# Designing a nanobody against TeaD

The target is the TRAP-T-associated universal stress protein TeaD from Eubacteriales.

Target sequence: MYKKALIALDGSAPSFRAVEAAIKMTGSIGEISLIYVVNLPHVNAPADGQIMDFFPPQYYKELTKTAQEVLDKAEQMLAPYHKTTKIIESGPPAETILHIAEKDHYDLIIMGSRGLNSIQKLFLGSVSNKVLSLAQPAVLLVK

Starting nanobody, numbered sequentially like the target: QVQLQESGGGLVQAGGSLRLSCAASGNYFGQYVMGWYRQAPGKEREFVAAIVNIWNSTYADSVKGRFTISRDNAKNTVYLQMNSLKPEDTAVYYCASILLGYWGQGTQVTVSS

Backbone model:
């Protein structure tokens, strides 16, 4: 029985198959959180207040629309089985996933084995490879 | 759909302190990219402070060293600790869910000289 699972999404087919895997494990997972980590230059720059001065929240809403749609779709898929928490965050994807999993005490990470930007020749995408290598909790990679 | 509710505003003498709170509710919880903006009468809304990712915060030059932004994930709440307040800090302060583009209704801060 996993108490708290973190499902990482990037809109790729494997990331949605990670959601489907969580549905198949409904009796084995307590709480589910869904995370999409966005890589936005204006938000991901080193701490620089000047960037934030020029870009109000409504500007970022349009830039993150895809992330919001992906999280909403995953929430909708899970709704018959789990109440979910949605997380949208900015930063390096693997490091952000690992930090949140540790800080908020997730005991399972579920993610696609490859993402949207994966080189097709590689066995694992760069994000999934780093998460698998460094995570303390169990990691379920879904092809 | 995120709903943001600010609190903690009020009247304070110059040199004093206030702590603003912003409670987030709705379909998105655990959001880290949150910030504060302010608008004085007759002026455009300006940036004050933000948590920009899980490691970093940033501040407008006018508030550096005086204001501190922080987050309590368990309460889904962001705080703005405002110290050494000046009359020019008088404004309506708005909380924002920066990545999602939502604004709170605002809370008035008035600093008397």
């Amino acid at each position: 029985m996993y108490k708290k699972a973190l499902i990482a999404l990037d809109g790729s087919a494997p990331s949605f198959r990670a959601v489907e895997a969580a549905i198949k494990m409904t009796g084995s997972i307590g709480e589910i959180s869904l995370i999409y980590v966005v890589n936005l230059p204006h938000v991901n720059a080193p701490a620089d207040g000047q960037i934030m001065d020029f870009f109000p929240p409504q500007y970022y809403k349009e830039l993150t629309k895809t992330a919001q749609e992906v999280l909403d779709k995953a929430e909708q898929m899970l709704a018959p089985y789990h109440k979910t928490t949605k997380i949208i965050e900015s930063g390096p994807p693997a490091e952000t996933i690992l930090h949140i999993a540790e800080k908020d005490h997730y005991d399972l990470i579920i993610m696609g084995s490859r993402g949207l930007n994966s080189i097709q020749k590689l066995f694992l995408g760069s994000v999934s490879n780093k998460v698998l290598s460094l995570a303390q909790p169990a990691v379920l990679l879904v092809k | 759909q995120v709903q943001l509710q600010e609190s903690g505003g009020g009247l304070v003498q110059a040199g004093g302190s206030l702590r603003l709170s912003c409670a987030a509710s709705g379909n998105y919880f655990g959001q880290y990219v949150m910030g504060w903006y302010r608008q004085a009468p007759g002026k455009e809304r300006e940036f004050v402070a933000a948590i920009v990712n899980i490691w970093n915060s940033t501040y407008a030059d006018s508030v550096k060293g005086r204001f501190t932004i922080s987050r309590d994930n368990a309460k889904n709440t962001v705080y703005l600790q405002m110290n050494s307040l000046k009359p020019e800090d008088t404004a309506v302060y708005y909380c924002a869910s920066i990545l999602l583009g939502y604004w709170g209704q605002g809370t008035q801060v008035t600093v008397s000289s």

Every structure and binding verdict here is a prediction from a modelled interface, not a measurement.

## Candidate 1

Problem: What does the CDR1 mutation Q31R do to the starting design, our first reference?

Solution: It is predicted to be tolerated, and the reference stays. Binder Gln31 only grazes target Ile88 and Glu89, whereas arginine forms a salt bridge with target Asp104. Binder Phe47 and Thr58 lose contacts, perhaps offsetting the gain.

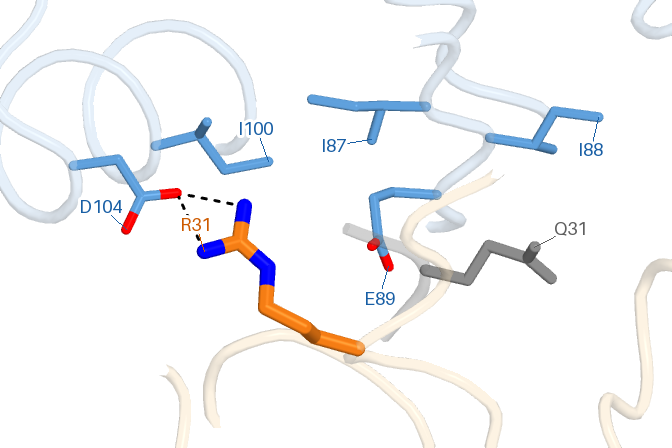
Q31R near target Glu89 and Asp104, with the old side chain gray, the new one orange and target residues blue. Dashes in these pictures mark polar contacts in a single prediction; the text goes by what most predictions agree on, which may be fewer bonds.

## Candidate 2

Problem: How does W55L+S97P, spanning CDR2 and CDR3, compare?

Solution: It ranks far worse, with no reliable pose. Binder Trp55 lies against target Pro92, Glu95 and His99, a surface leucine may cover poorly. Proline could also distort CDR3, so the blame cannot be divided.

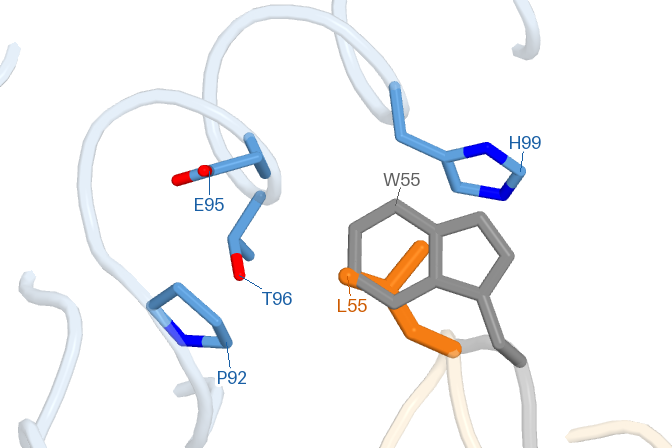
W55L beside target Pro92, Glu95 and His99.

## Candidate 3

Problem: What follows from the more hydrophobic set G30L+Y32F+L100F?

Solution: The calculation disfavors it and finds no convincing placement. Phenylalanine lacks the hydroxyl with which binder Tyr32 hydrogen-bonds to target Asp104. The other mutations add bulk, including where CDR3 Leu100 meets target Gln68 and Ile88. Any could be responsible.

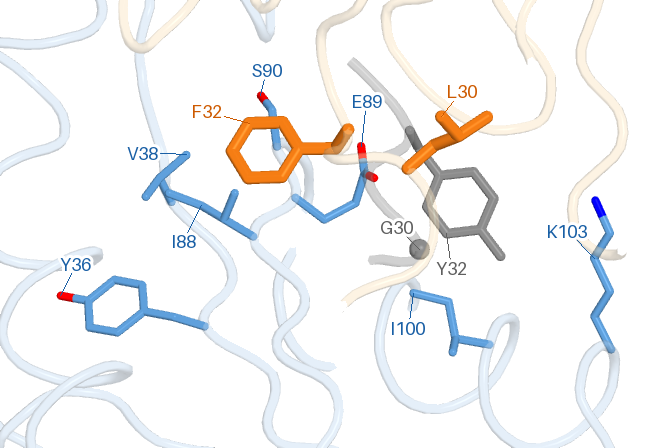
Y32F and G30L laid onto the reference pose, near target Ile88, Glu89 and Ile100.

## Candidate 4

Problem: What happens with Y28F+S97G+I98M?

Solution: The candidate is inferior by the score and docks differently. Binder Tyr28 hydrogen-bonds to target Asp72 and rests on Lys86, but Phe28 finds no lasting partner, nor does Gly97. Binder residue 98 trades target Met52 and Tyr60 for Gly49 and Ile51.

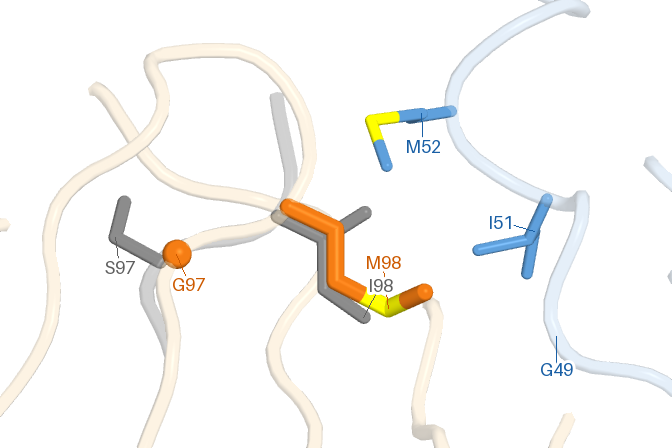
I98M and S97G near target Gly49, Ile51 and Met52, with the old binder laid onto the new pose.

## Candidate 5

Problem: How does CDR3 respond to L100V+G101Q+Y102K?

Solution: The mutations are predicted to be damaging, and the pose becomes uncertain. Valine may fall short of target Gln68 and Ile88, which binder Leu100 reaches. Replacing binder Gly101 could also crowd target Pro57 and Lys61.

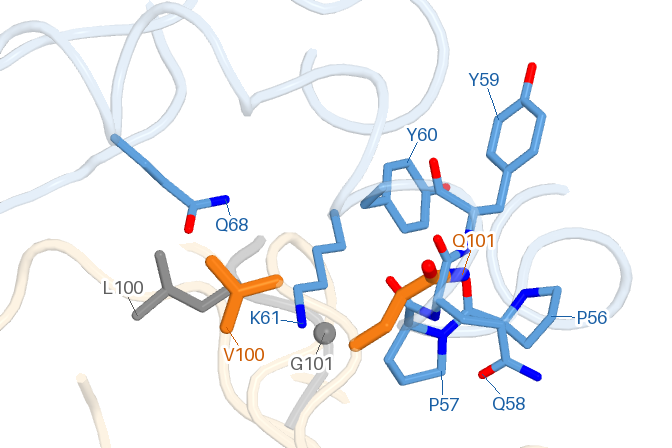
L100V and G101Q laid onto the reference pose, near target Pro57, Lys61 and Gln68.

## Candidate 6

Problem: Where does Y28D+I54L rank?

Solution: Far below the reference, without a dependable pose. Aspartate puts negative charge where binder Tyr28 meets target Asp72, inviting repulsion. Leucine alters the branching of binder Ile54, which fits against target Glu89, Thr96 and His99.

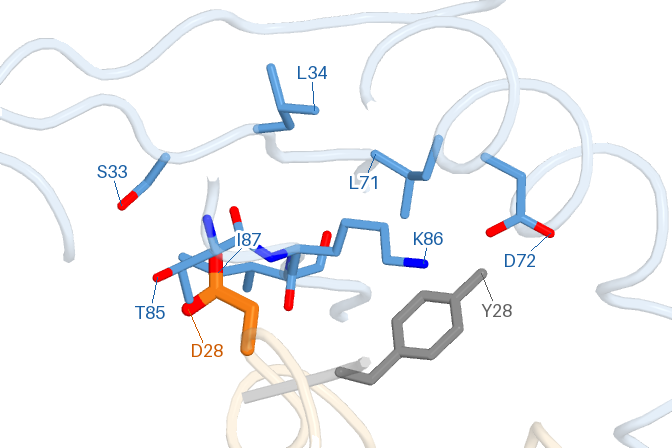
Y28D laid onto the reference pose, near target Asp72 and Lys86.

## Candidate 7

Problem: What comes of replacing aromatics in CDR1 with F29Q+Y32G?

Solution: The modelled interface improves, making this the reference. Binder Gln29 keeps phenylalanine's contact with target Thr85 and backbone pairing with Lys86. Gly32 gives up tyrosine's contacts with target Glu89, Ile100 and Asp104, but binder residues 29, 31 and 32 now form backbone hydrogen bonds with target Ile88. Shedding bulk plausibly lets CDR1 settle along this strand, though neither mutation is tested alone.

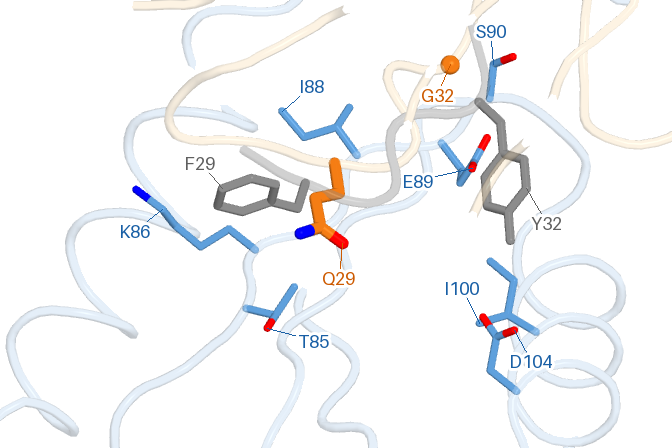
Y32G and F29Q along target Thr85, Lys86 and Ile88.

## Candidate 8

Problem: How does N27W+Y28Q+L100Y fare against this reference?

Solution: It ranks worse. Binder Tyr28 lies across target Gln68, Leu71, Lys86 and Ile88, whereas neither Gln28 nor Trp27 holds a contact. Binder residue 100 moves from target Gln68 to Ile88. Binder Gln29 and Gln31 also lose their backbone pairing, a likely cost.

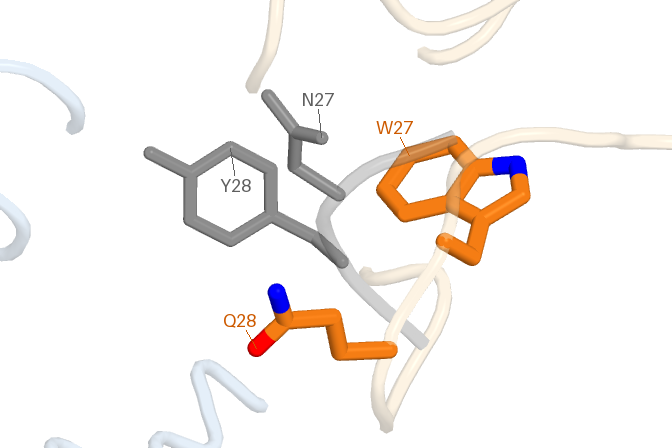
Y28Q and N27W, with the old binder laid onto the new pose and no target residue close enough to draw.

## Candidate 9

Problem: What is the effect of Y59P+I98G+L99D?

Solution: The calculation strongly disfavors it, and no trustworthy pose emerges. In CDR3, Ile98 touches target Phe54 and Tyr60, while Leu99 sits against target Val38, Leu40 and Thr64. Glycine removes packing, and aspartate brings charge into nonpolar surroundings. Proline may additionally disturb the binder's backbone.

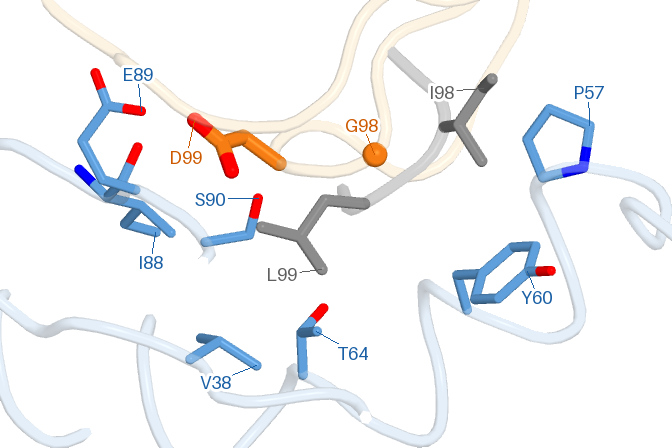
L99D and I98G laid onto the reference pose, near target Val38, Tyr60 and Thr64.

## Candidate 10

Problem: What does I54V+Y59W+I98R do?

Solution: The modelled interface deteriorates, and the pose shifts. Binder Val54 still meets target His99, and residue 59 remains peripheral. Binder Arg98 only brushes target Tyr60, suggesting that this aromatic patch prefers a nonpolar partner. Binder Gly32 also loses its backbone bond to target Ile88.

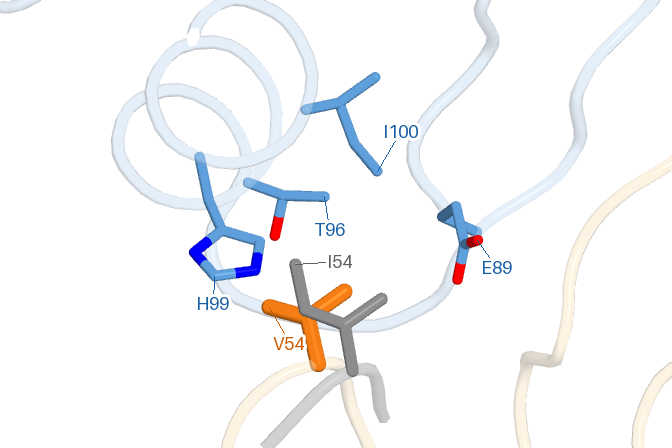
I54V beside target Glu89, Thr96 and His99.

## Candidate 11

Problem: How do the larger side chains of G32F+V52I fare?

Solution: They are predicted to be damaging together. Binder Phe32 leans on target Ile88 in place of glycine's backbone bond. CDR2 Ile52 keeps valine's hydrogen bond to target Ser90 but loses its packing against Val43 and Asn44. Extra bulk may spoil the fit at either site.

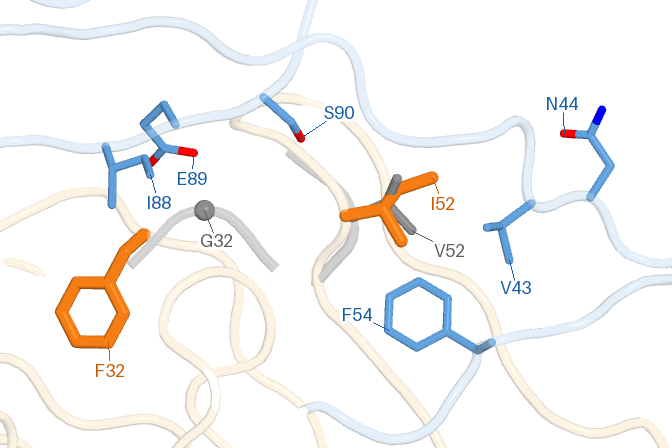
V52I and G32F near target Val43, Asn44, Ile88 and Ser90.

## Candidate 12

Problem: What is the verdict on I54L+S97E+L99T?

Solution: It is markedly inferior by the score, with no settled pose. Threonine is shorter and more polar than binder Leu99, probably a poor match for target Val38 and Leu40. Yet Glu97 adds charge, and I54L also appears in candidate 6, so the cause stays open.

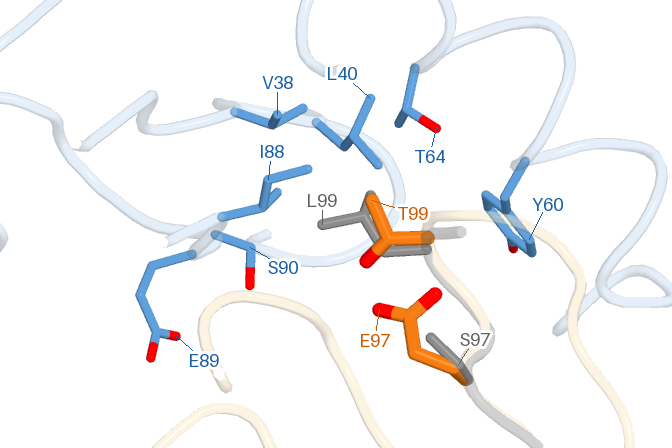
L99T and S97E laid onto the reference pose, near target Val38, Leu40 and Tyr60.

## Candidate 13

Problem: Does Q29V+I98L change the ranking?

Solution: Hardly: the pair is predicted to be tolerated, and the reference stands. Binder Val29 loses contact with target Thr85 but preserves backbone pairing with Lys86 and Ile88. Binder Leu98 exchanges target Phe54 and Tyr60 for Phe55. Retaining the pairing and a nonpolar contact may be enough.

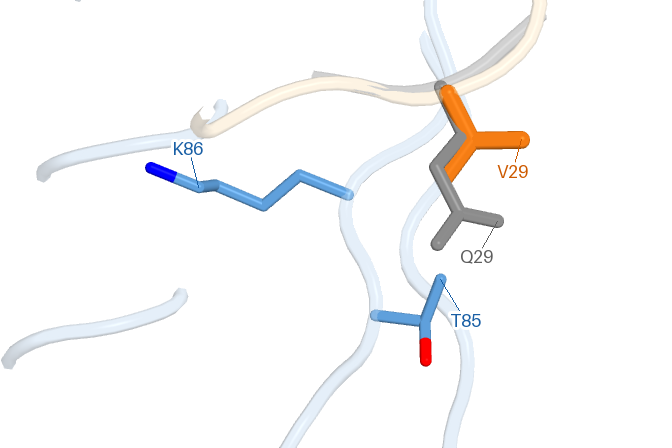
Q29V beside target Thr85 and Lys86.

## Candidate 14

Problem: What results from G30Y+Y102Q?

Solution: The calculation favors it, and it becomes the reference. Neither new side chain makes substantial contact here, so direct interactions do not explain the result. Nearby, binder Asn27 gains a hydrogen bond to target Glu75 and backbone pairing with Lys86, while binder Tyr28 releases target Gln68, Leu71 and Asp72. CDR1 may simply sit better.

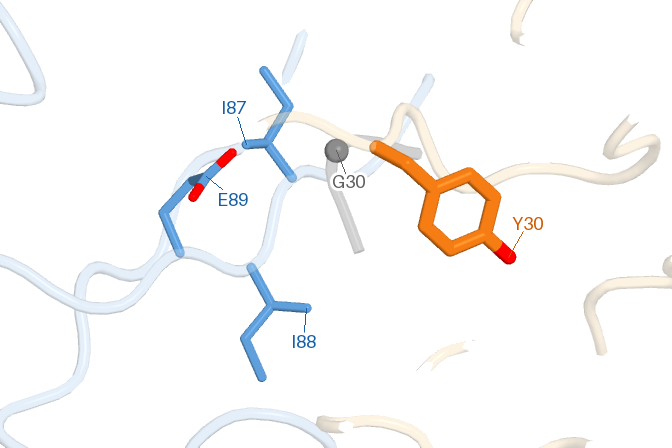
G30Y beside target Ile87, Ile88 and Glu89.

## Candidate 15

Problem: What does V33M, in CDR1, do by itself?

Solution: It is predicted to be advantageous and is carried forward. Binder Val33 scarcely reaches target Ser90, while methionine packs against Ser90, Val43, Phe54 and Tyr60. Its long, flexible side chain probably fills a largely hydrophobic space that valine leaves open.

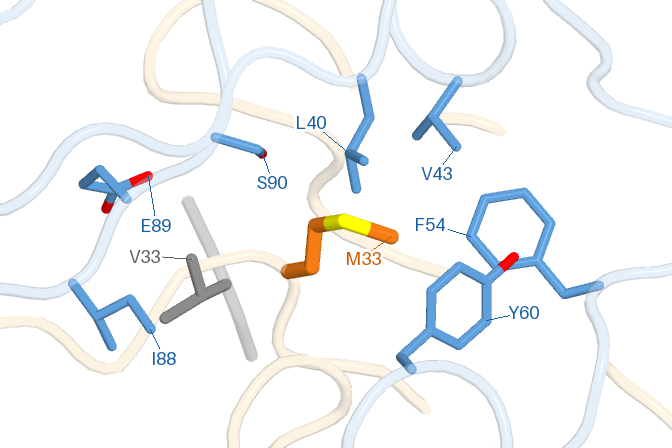
V33M among target Val43, Phe54, Tyr60 and Ser90.

## Candidate 16

Problem: What happens when arginines arrive together in Y30R+Q31R+T58R?

Solution: The candidate is superior by the score and replaces the reference. In the previous reference's model, binder Tyr30 now packs on target Ile87 and Ile100, pairs with the Ile88 backbone and hydrogen-bonds to Asp104. Arg30 keeps that packing and pairing while forming salt bridges with target Glu89 and Asp104.

In CDR2, Arg58 exchanges threonine's hydrogen bond to the target Gly49 backbone for bonds to the Val43 and Ala45 backbones. Binder Arg31 makes little contact. Arg30 and Arg58 are the likelier contributors, but neither is isolated.

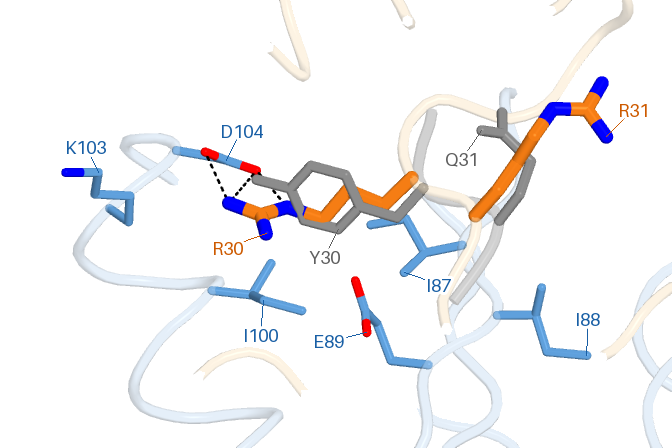
Y30R and Q31R near target Ile87, Glu89, Ile100 and Asp104.

## What the target wants

The best design carries F29Q+G30R+Q31R+Y32G+V33M+T58R+Y102Q. It ranks far better than the start, with a confidently predicted interface.

Final sequence: QVQLQESGGGLVQAGGSLRLSCAASGNYQRRGMMGWYRQAPGKEREFVAAIVNIWNSRYADSVKGRFTISRDNAKNTVYLQMNSLKPEDTAVYYCASILLGQWGQGTQVTVSS

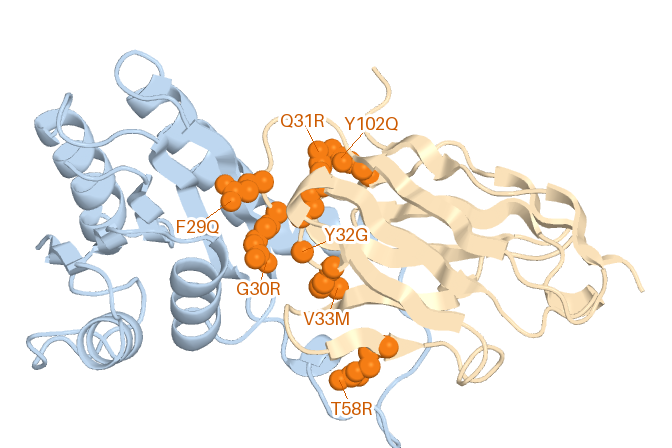
The final complex, with the target pale blue, the binder pale orange and side chains that differ from the start as orange spheres.

The predictions favor a CDR1 whose backbone pairs with target Lys86 and Ile88, using binder Asn27, Gln29, Arg30 and a compact Gly32. They also favor long, polar-tipped side chains: binder Arg30 toward target Glu89 and Asp104, and Arg58 toward the target backbone at Val43 and Ala45.

Nonpolar packing supplies much of the rest. Binder Met33, the only individually demonstrated gain in the calculations, reaches target Leu40, Val43, Phe54 and Tyr60. Binder Ile54 and Trp55 cover the target helix around His99, while aliphatic Ile98, Leu99 and Leu100 span target Tyr60, Thr64, Gln68 and Ile88.

The predictions disfavor candidates that replace binder Tyr28, Ile54, Trp55 or Leu100, restore bulk at 32, introduce proline at 59 or 97, or make 98 or 99 polar or charged. These warnings all come from combined mutations, so each remains tentative.